Minibinder variants against a dihydroneopterin aldolase/epimerase domain

Target, a dihydroneopterin aldolase/epimerase domain-containing protein from Fastidiosibacteraceae: MYKLKLTEVILDVYLGVYDFEQEQLQQVKLDLIISYHKAPVGCVSDDLNETICYASINELLLKTARQKRYQLIEHLAQSLLDVLKEMLEAYKVDIYLELHKKPPLDNVALASFCVEYVCAR

Starting binder, a helical design of 66 residues: YLDSILTEYILAHEMLKNEKAETEHRIATGASGENLPEDQALVIRLEERIVELRAILAEIKRAMAQ

Folding the sequences together gives this model.
């Protein structure tokens, strides 16, 4: 099983239901795992056109996070998953992502939301 | 590399869907006020552009599969 992982991707987002959360960008950390159903062609050939480019994935994540203001972390997570599914449709991959933020709760260090898409075999 | 054109069209499509949803919300909640006819017309135009972008996305993916 082949995996591409992007770890601790920093997204600058307006996220939350409170006014102060919508007035300042906050950093949300993203962990992404893309699991291939088939060995990627780049394992055999060194052809950039035949493999998933992590730079394009990073660009898509960053721009999706900036295109709107989000109230709910699950909606941000679903929005990111949706654009990744669209980009990666041709590759037959599973997608797993986690988002981590500091919630506005003094007694909670971290709030996290995890989503997964499993492509049909 | 994945085609940068695909990335640009995915982002544009998502942006239009977001703008349409925001406009529909203004209409549904009465927030449009005096701009209701303009917001109604905007939803129609956005829907037309979304359909066009969806067709372009399908064509790009078809070309990449070959």
């Amino acid at each position: 099983m082949y995996k591409l992982k992007l770890t601790e991707v920093i997204l600058d987002v307006y996220l939350g239901v409170y006014d102060f959360e919508q007035e300042q960008l906050q950093q949300v950390k993203l962990d992404l795992i893309i699991s291939y159903h088939k060995a990627p062609v780049g394992c055999v050939s060194d052809d950039l056109n035949e493999t998933i480019c992590y730079a394009s994935i990073n660009e898509l994540l960053l721009k999706t996070a900036r295109q709107k203001r989000y109230q709910l972390i699950e909606h941000l997570a679903q929005s990111l998953l949706d654009v990744l599914k669209e980009m990666l449709e041709a590759y037959k991959v599973d997608i797993y992502l986690e988002l981590h933020k500091k919630p506005p709760l003094d007694n909670v260090a971290l709030a996290s939301f995890c989503v997964e898409y499993v492509c049909a075999r | 590399y994945l085609d940068s054109i695909l990335t640009e069209y995915i982002l544009a499509h998502e942006m239009l869907k977001n703008e349409k949803a925001e406009t529909e919300h203004r209409i549904a909640t009465g927030a449009s006020g005096e701009n209701l006819p303009e917001d109604q017309a905007l939803v129609i135009r956005l829907e037309e552009r979304i359909v066009e972008l969806r067709a372009i996305l399908a064509e790009i993916k078809r070309a990449m599969a070959q």

The site on the target comprises Ser56, Glu59, Leu60, Lys63, Thr64, Gln67, His75, Ser79, Val83, Glu86 and Met87 in helices, and Lys68, Tyr70 and Glu89 in loops. All structures and binding outcomes here come from computed predictions of the interface, not from measurement. Each candidate is built from and compared with the reference, the best design so far.

The first candidate, p.Leu11Lys, puts a charge on binder helix 1. The starting design has no reliable placement on the target, so the partners of Leu11 are unknown. Taken on its own, the replacement appears to disfavor predicted binding. Lys11 cannot be placed either, though the position may prefer a nonpolar side chain.

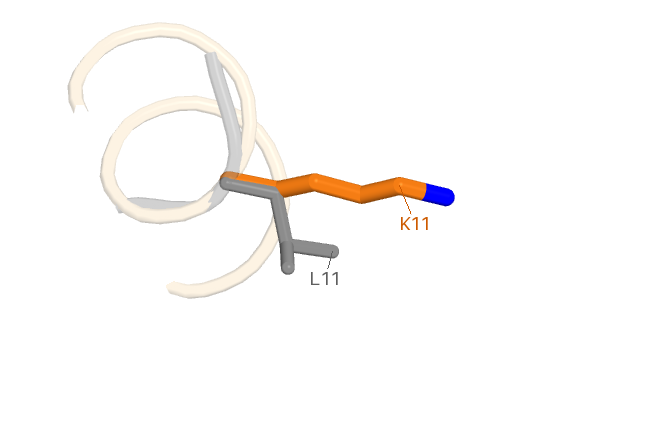
Binder p.Leu11Lys, old side chain gray and new orange; target residues, blue in these close-ups, are too distant to draw here. Dashes in these pictures mark polar contacts in a single prediction; some don't hold up in repeat predictions, and the text doesn't count them.

Next, p.Ile10Trp enlarges the neighboring binder residue, whose contacts are also unknown. With this replacement, the binder is predicted to bind the target less readily. No dependable pose emerges; the indole may be too bulky a substitute for isoleucine.

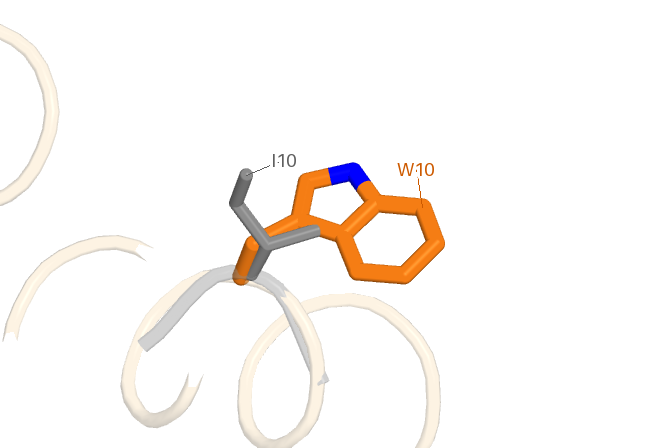
Binder p.Ile10Trp, designs superimposed, with no target residue in drawing range.

The replacement p.Leu11Tyr exchanges the unplaced leucine for an aromatic ring with a hydroxyl. As long as it is included, the binder is expected to underperform the reference. The pose remains uncertain, so contacts cannot explain the loss.

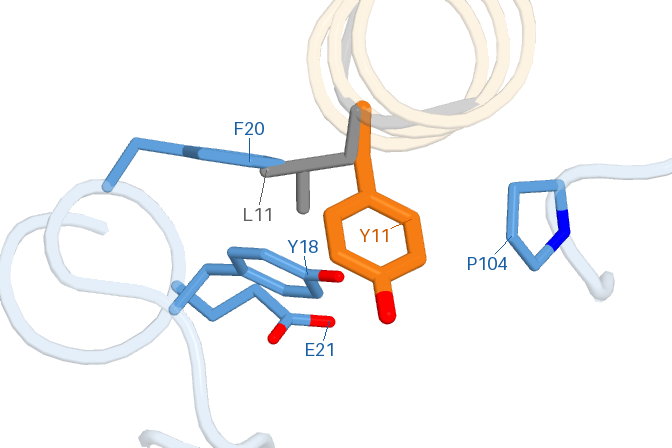
Binder p.Leu11Tyr, designs superimposed, with target Tyr18, Phe20, Glu21 and Pro104.

The pair p.Leu6His and p.Met15Tyr puts polar rings at two nonpolar positions of helix 1, neither with known partners. Taken together, they appear to disfavor binding in the model. There is no trustworthy complex to inspect, and either change could be responsible.

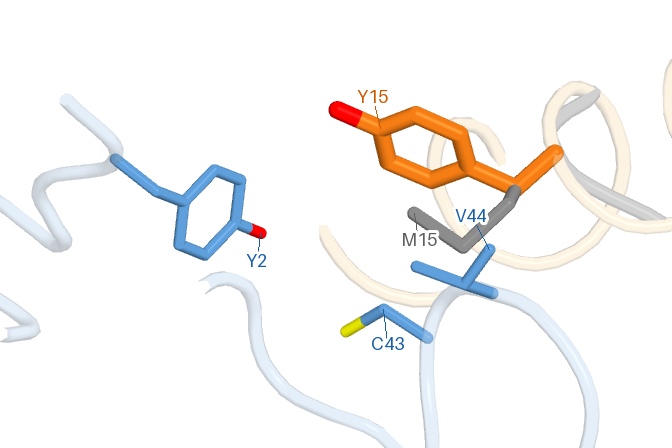
Binder p.Met15Tyr, designs superimposed, with target Tyr2, Cys43 and Val44.

Another helix 1 pair, p.Thr7His and p.Leu11Met, enlarges a small polar residue and makes a nonpolar one more flexible. So modified, the binder is predicted to engage the target less readily. Its placement is unresolved, and the two effects cannot be separated.

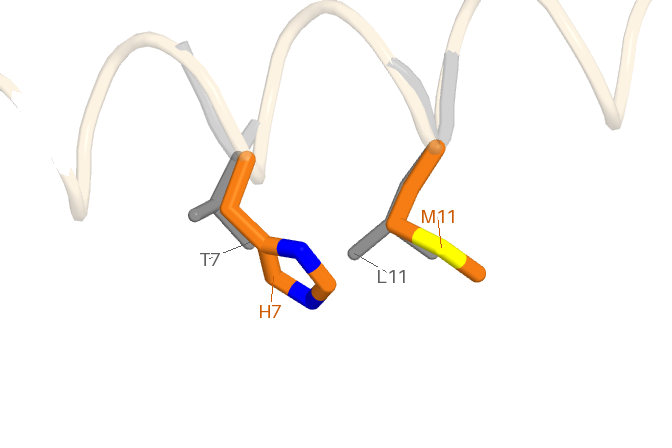
Binder p.Thr7His and p.Leu11Met, designs superimposed, with no target residue near enough to draw.

The replacements p.Ile10Gly and p.Leu11Ala cut back adjacent hydrophobic side chains. With both included, the binder is expected to trail the reference. Again no pose is dependable. Lost nonpolar surface is a plausible cause, as is the tendency of glycine to loosen a helix.

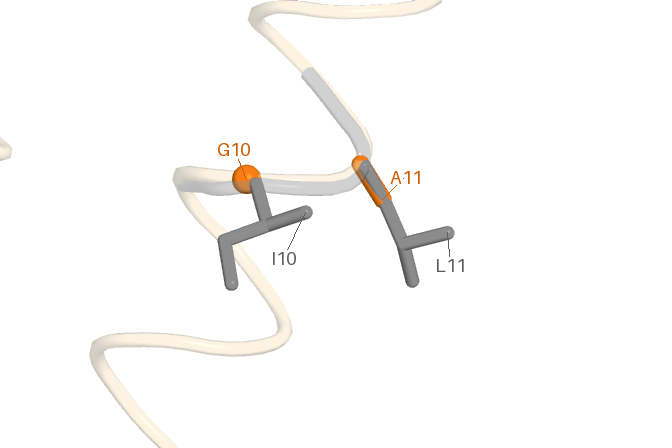
Binder p.Ile10Gly and p.Leu11Ala, designs superimposed, with no target residue in range.

The pair p.Leu11His and p.Glu14His sets histidines about a turn apart on helix 1, in place of residues with no assignable contacts. Jointly they appear to disfavor predicted binding. The modelled complex is too uncertain to say why.

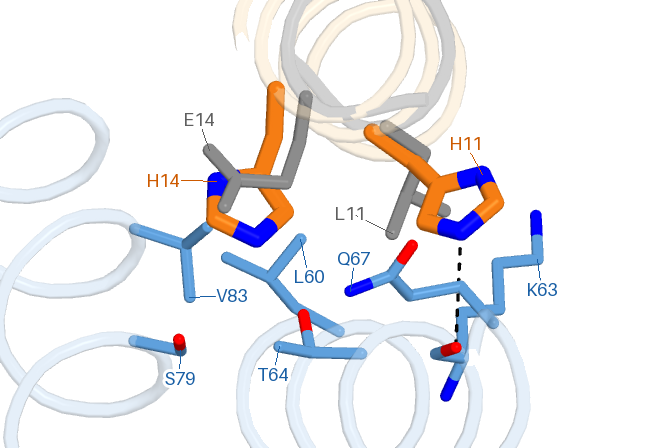
Binder p.Leu11His and p.Glu14His with target Leu60, Lys63, Thr64, Gln67, Ser79 and Val83.

On binder helix 2, p.Lys61Tyr replaces a lysine whose partners are undefined. The binder now binds less readily, by prediction. The positive charge may be useful, although no reliable pose supports that inference here.

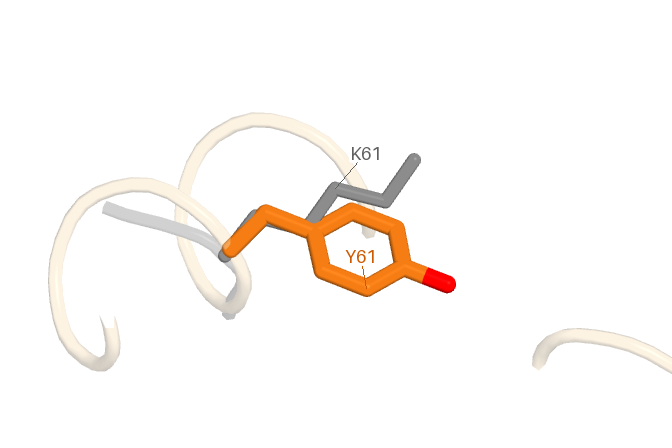
Binder p.Lys61Tyr, designs superimposed, with no target residue close enough to show.

Near the binder's N-terminus, p.Leu2Asp turns another unplaced leucine into an acid. As long as it is included, the binder is expected to track the reference closely. The pose stays unsettled, and position 2 seems not to need its hydrophobic side chain. The starting design remains the reference.

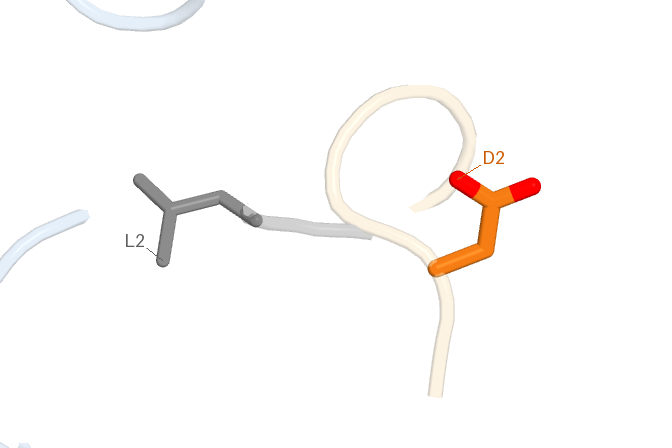
Binder p.Leu2Asp, designs superimposed, with no target residue in drawing range.

The replacement p.Thr7Ile keeps a branched side chain on helix 1 but removes its hydroxyl; the contacts of Thr7 are unknown. Taken on its own, it appears to favor predicted binding by a large margin. The binder now has a well-defined pose, with Ile7 against target Ser56, Glu59, Leu60 and Met87. Isoleucine probably covers the nonpolar Leu60 and Met87 surface without the cost of burying a hydroxyl. This candidate becomes the reference.

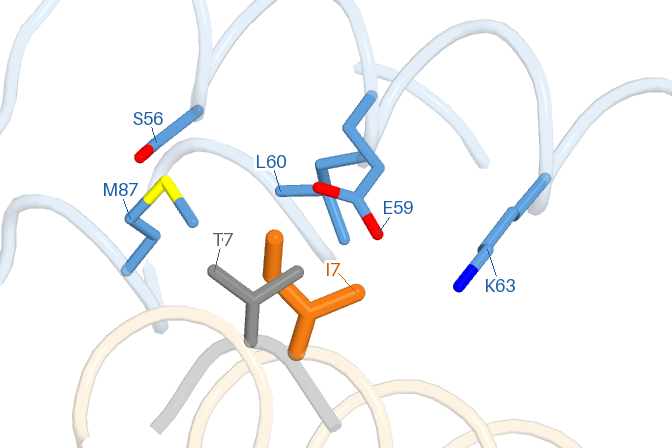
Binder p.Thr7Ile with target Ser56, Glu59, Leu60, Lys63 and Met87.

One turn along, p.Ile10His replaces a residue that rests against target Leu60, Val83, Glu86 and Met87. The binder is now predicted to bind far less readily. It loses its defined pose, which suggests that a polar imidazole suits this largely hydrophobic patch poorly. Ile10 stays.

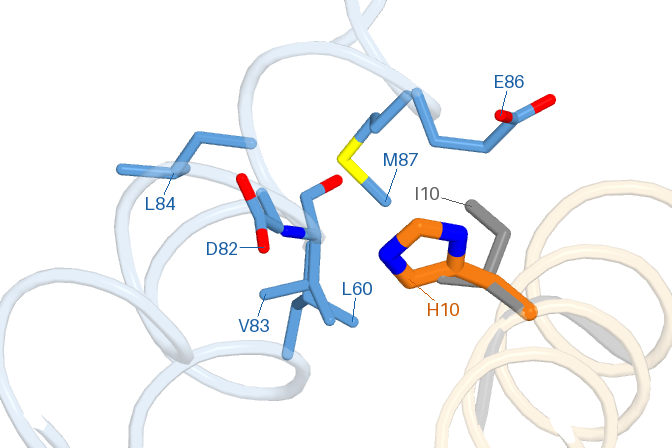
Binder p.Ile10His, designs superimposed, with target Leu60, Asp82, Val83, Leu84, Glu86 and Met87.

Farther down helix 1, p.Glu22Ile removes an acid that only grazes target Lys68. With it included, predicted binding stays about level with the reference. Ile22 finds no lasting partner. Elsewhere, binder Asn18 gains a hydrogen bond to target Lys68, and binder Leu11 loses contact with target Leu60. Position 22 seems peripheral, and the replacement is not kept.

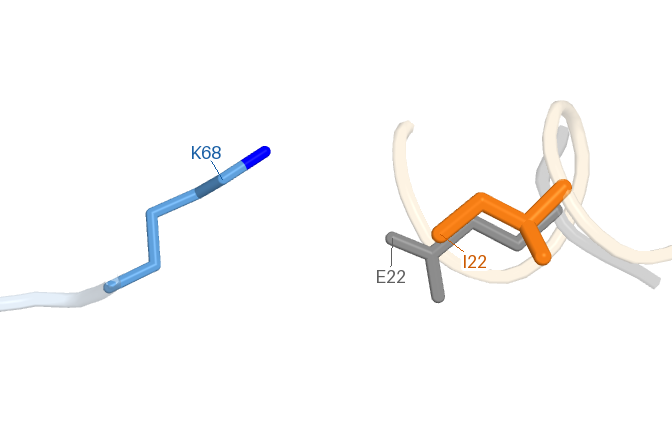
Binder p.Glu22Ile with target Lys68.

The next candidate combines p.Asp3Met and p.Lys17Arg. Binder Asp3 hydrogen-bonds to target Ser56, while Lys17 has no consistent contact. Taken together, the replacements appear to favor modelled binding, and both enter the reference. Met3 lies against Ser56, which binder Ile7 no longer contacts. Arg17 forms a salt bridge with target Asp82, and binder Glu22 forms one with target Lys68. The gain could come from packing, charge pairing or both, so neither replacement takes sole credit.

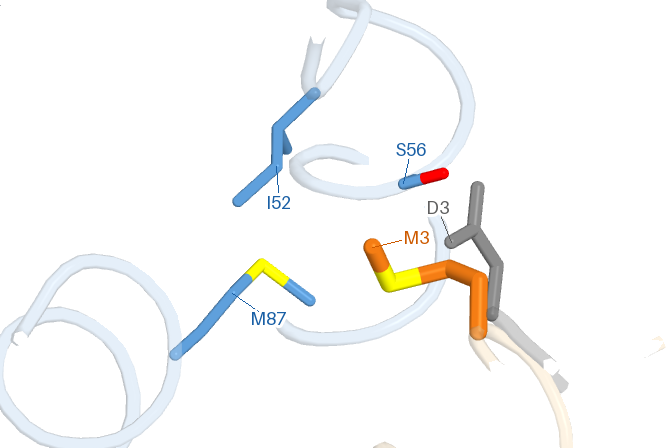
Binder p.Asp3Met with target Ile52, Ser56 and Met87.

The pair p.Ile10Tyr and p.Arg54His spans both binder helices. Ile10 sits on target Leu60, Val83, Glu86 and Met87, and Arg54 makes a salt bridge with Glu86. So changed, the binder is predicted to bind much less readily, and the reference stands. No reliable pose survives. Tyrosine may crowd the patch, and the shorter, mostly neutral histidine is unlikely to keep the salt bridge, but their shares of the loss are unknown.

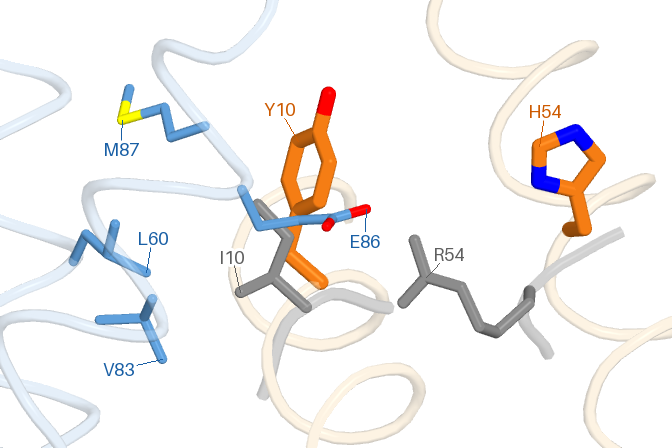
Binder p.Ile10Tyr and p.Arg54His with target Leu60, Val83, Glu86 and Met87.

At the binder's tip, p.Tyr1Asp changes a loop residue with no persistent target contact. As long as it is included, the binder is expected to outbind the reference, so it is carried forward. Asp1 has no steady partner either, and contacts do not explain the gain. An aspartate at the start of a helix can cap it and complement its dipole, which may apply here.

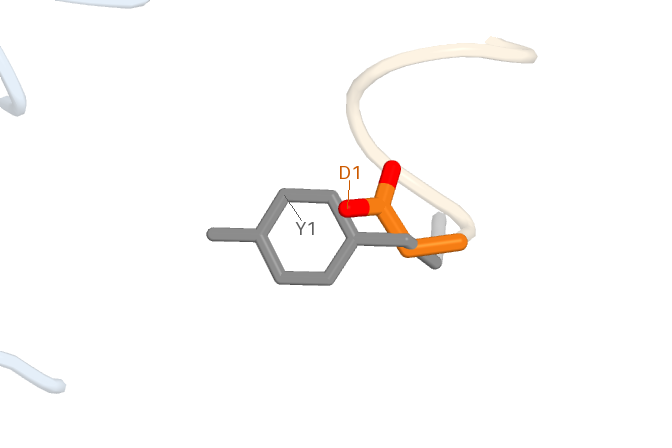
Binder p.Tyr1Asp, with no target residue near enough to draw.

The replacement p.Glu14Thr shortens a binder residue that hydrogen-bonds to target Ser79 and leans on Val83, but also lies near the like charge of Asp82. On its own, it appears to disfavor predicted binding and is dropped. Thr14 only brushes target Gln67 and Val83. Binder Met15 and Glu22 lose their hold on target Lys68, while binder Met3 and Ile7 pick up target Met87 and Ser56, respectively. Threonine's short reach and modest helix propensity may together outweigh the relief of repulsion.

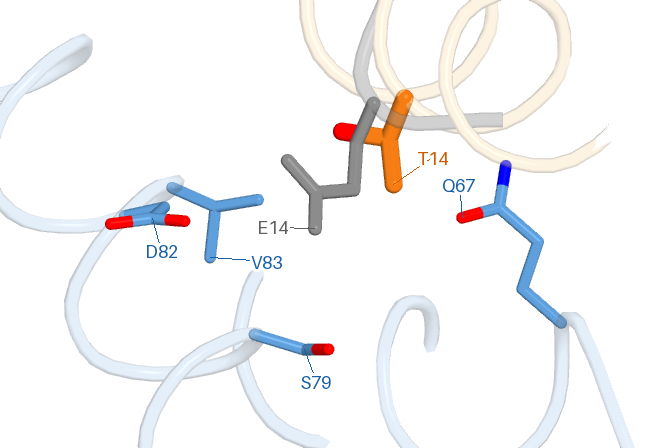
Binder p.Glu14Thr with target Gln67, Ser79, Asp82 and Val83.

The pair p.Glu14Ala and p.Ile44Arg removes the same glutamate from beside target Ser79, Asp82 and Val83, and alters a helix 2 residue with no regular target contact. The binder is predicted to bind about as before, and the reference is unchanged. Ala14 skims target Gln67 and Val83, and Arg44 finds no stable partner. Target Lys68 trades binder Met15 and Glu22 for a hydrogen bond with Asn18. Binder Ile7 regains target Ser56, and binder Glu8 nears the like-charged target Glu59. Helix-friendly alanine and reduced repulsion from Asp82 may offset the lost contacts, though Arg44 could contribute.

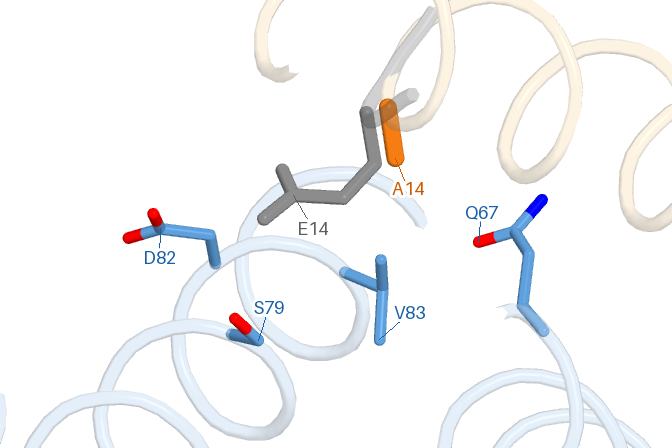
Binder p.Glu14Ala with target Gln67, Ser79, Asp82 and Val83.

Next come p.Glu14Met and p.Asn18Gln. Binder Glu14 still contacts target Ser79 and Val83 near Asp82, while Asn18 only just reaches target Lys68, His75 and Ser79. With both included, the binder is expected to outbind the reference, and it takes over that role. Met14 spreads across target Thr64, Gln67, Ser79 and Val83. Gln18 hydrogen-bonds to Lys68 and Ser79 and rests on His75, while binder Leu11 gives up its contacts with target Leu60 and Gln67. Methionine probably supplies reach without repulsion, and glutamine's extra methylene probably brings its amide into range, but neither is tested alone.

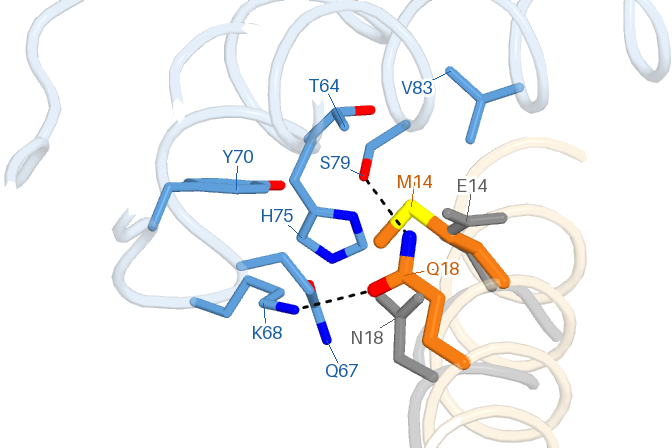
Binder p.Glu14Met and p.Asn18Gln with target Thr64, Gln67, Lys68, Tyr70, His75, Ser79 and Val83.

The pair p.Ser4His and p.Leu57Phe adds a ring to each binder helix. Ser4 lightly touches target Glu59, and Leu57 lies against target Glu86. Taken together, they appear to disfavor computed binding, and neither is kept. His4 contacts and hydrogen-bonds to Glu59, and Phe57 stays on Glu86. Binder Ile10 gains contact with target Leu60, and binder His13 hydrogen-bonds to Glu86, but binder Lys61 loses its salt bridge there. That charge pair may be worth more than the added contacts, though the cause is not isolated.

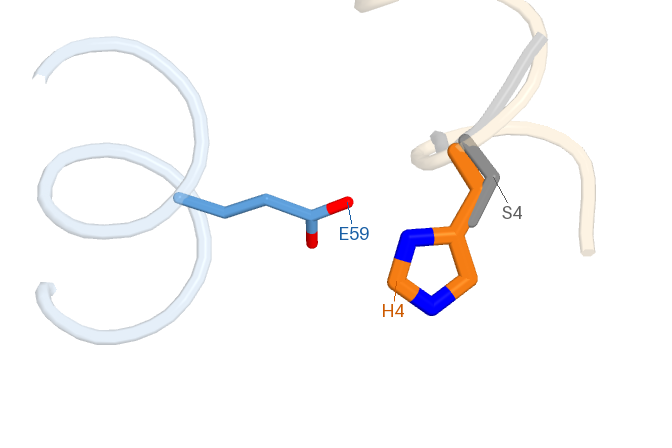
Binder p.Ser4His with target Glu59.

The best design overall carries p.Tyr1Asp, p.Asp3Met, p.Thr7Ile, p.Glu14Met, p.Lys17Arg and p.Asn18Gln. It is predicted to bind far better than the start, with a confidently modelled interface.

Final binder: DLMSILIEYILAHMMLRQEKAETEHRIATGASGENLPEDQALVIRLEERIVELRAILAEIKRAMAQ

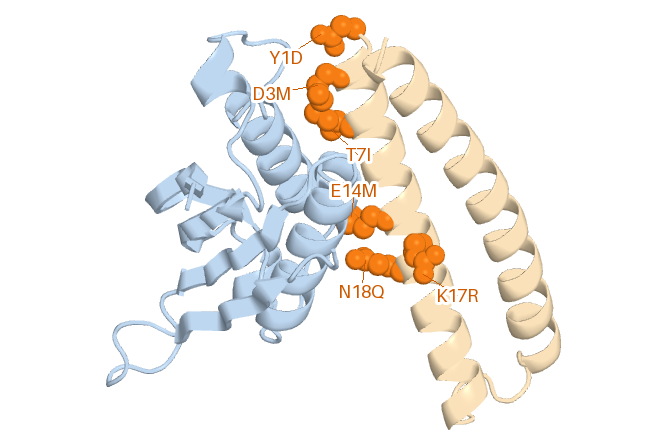
The whole final complex, target pale blue and binder pale orange, with side chains that differ from the start as orange spheres.

The predictions favor a nonpolar stripe along binder helix 1. Ile7 and Ile10 cover the target patch formed by Leu60, Val83 and Met87, and single replacements support branched aliphatic side chains most strongly at these positions. Binder Met3 extends the stripe to target Ser56, Leu11 to Lys63 and Thr64, and Met15 to Gln67 and Lys68. A long, uncharged side chain at binder position 14 is favored jointly with an amide at position 18 that reaches target Lys68 and Ser79.

From helix 2, the models favor positive charge facing the target's acids. Binder Arg54 and Lys61 pair with target Glu86, Lys61 also reaches target Glu89, and binder Leu57 lies against Glu86. On helix 1, Glu8 pairs with target Lys63. The salt bridges of binder Arg17 and Glu22 are not among the final contacts, so their value is less certain. Aspartate at position 1 is favored without any steady target contact.

The predictions argue against polar or bulky rings at binder position 10, threonine at 7 or 14, lysine or tyrosine at 11, and changes that disturb the charge pairs around target Glu86, even when new contacts form elsewhere.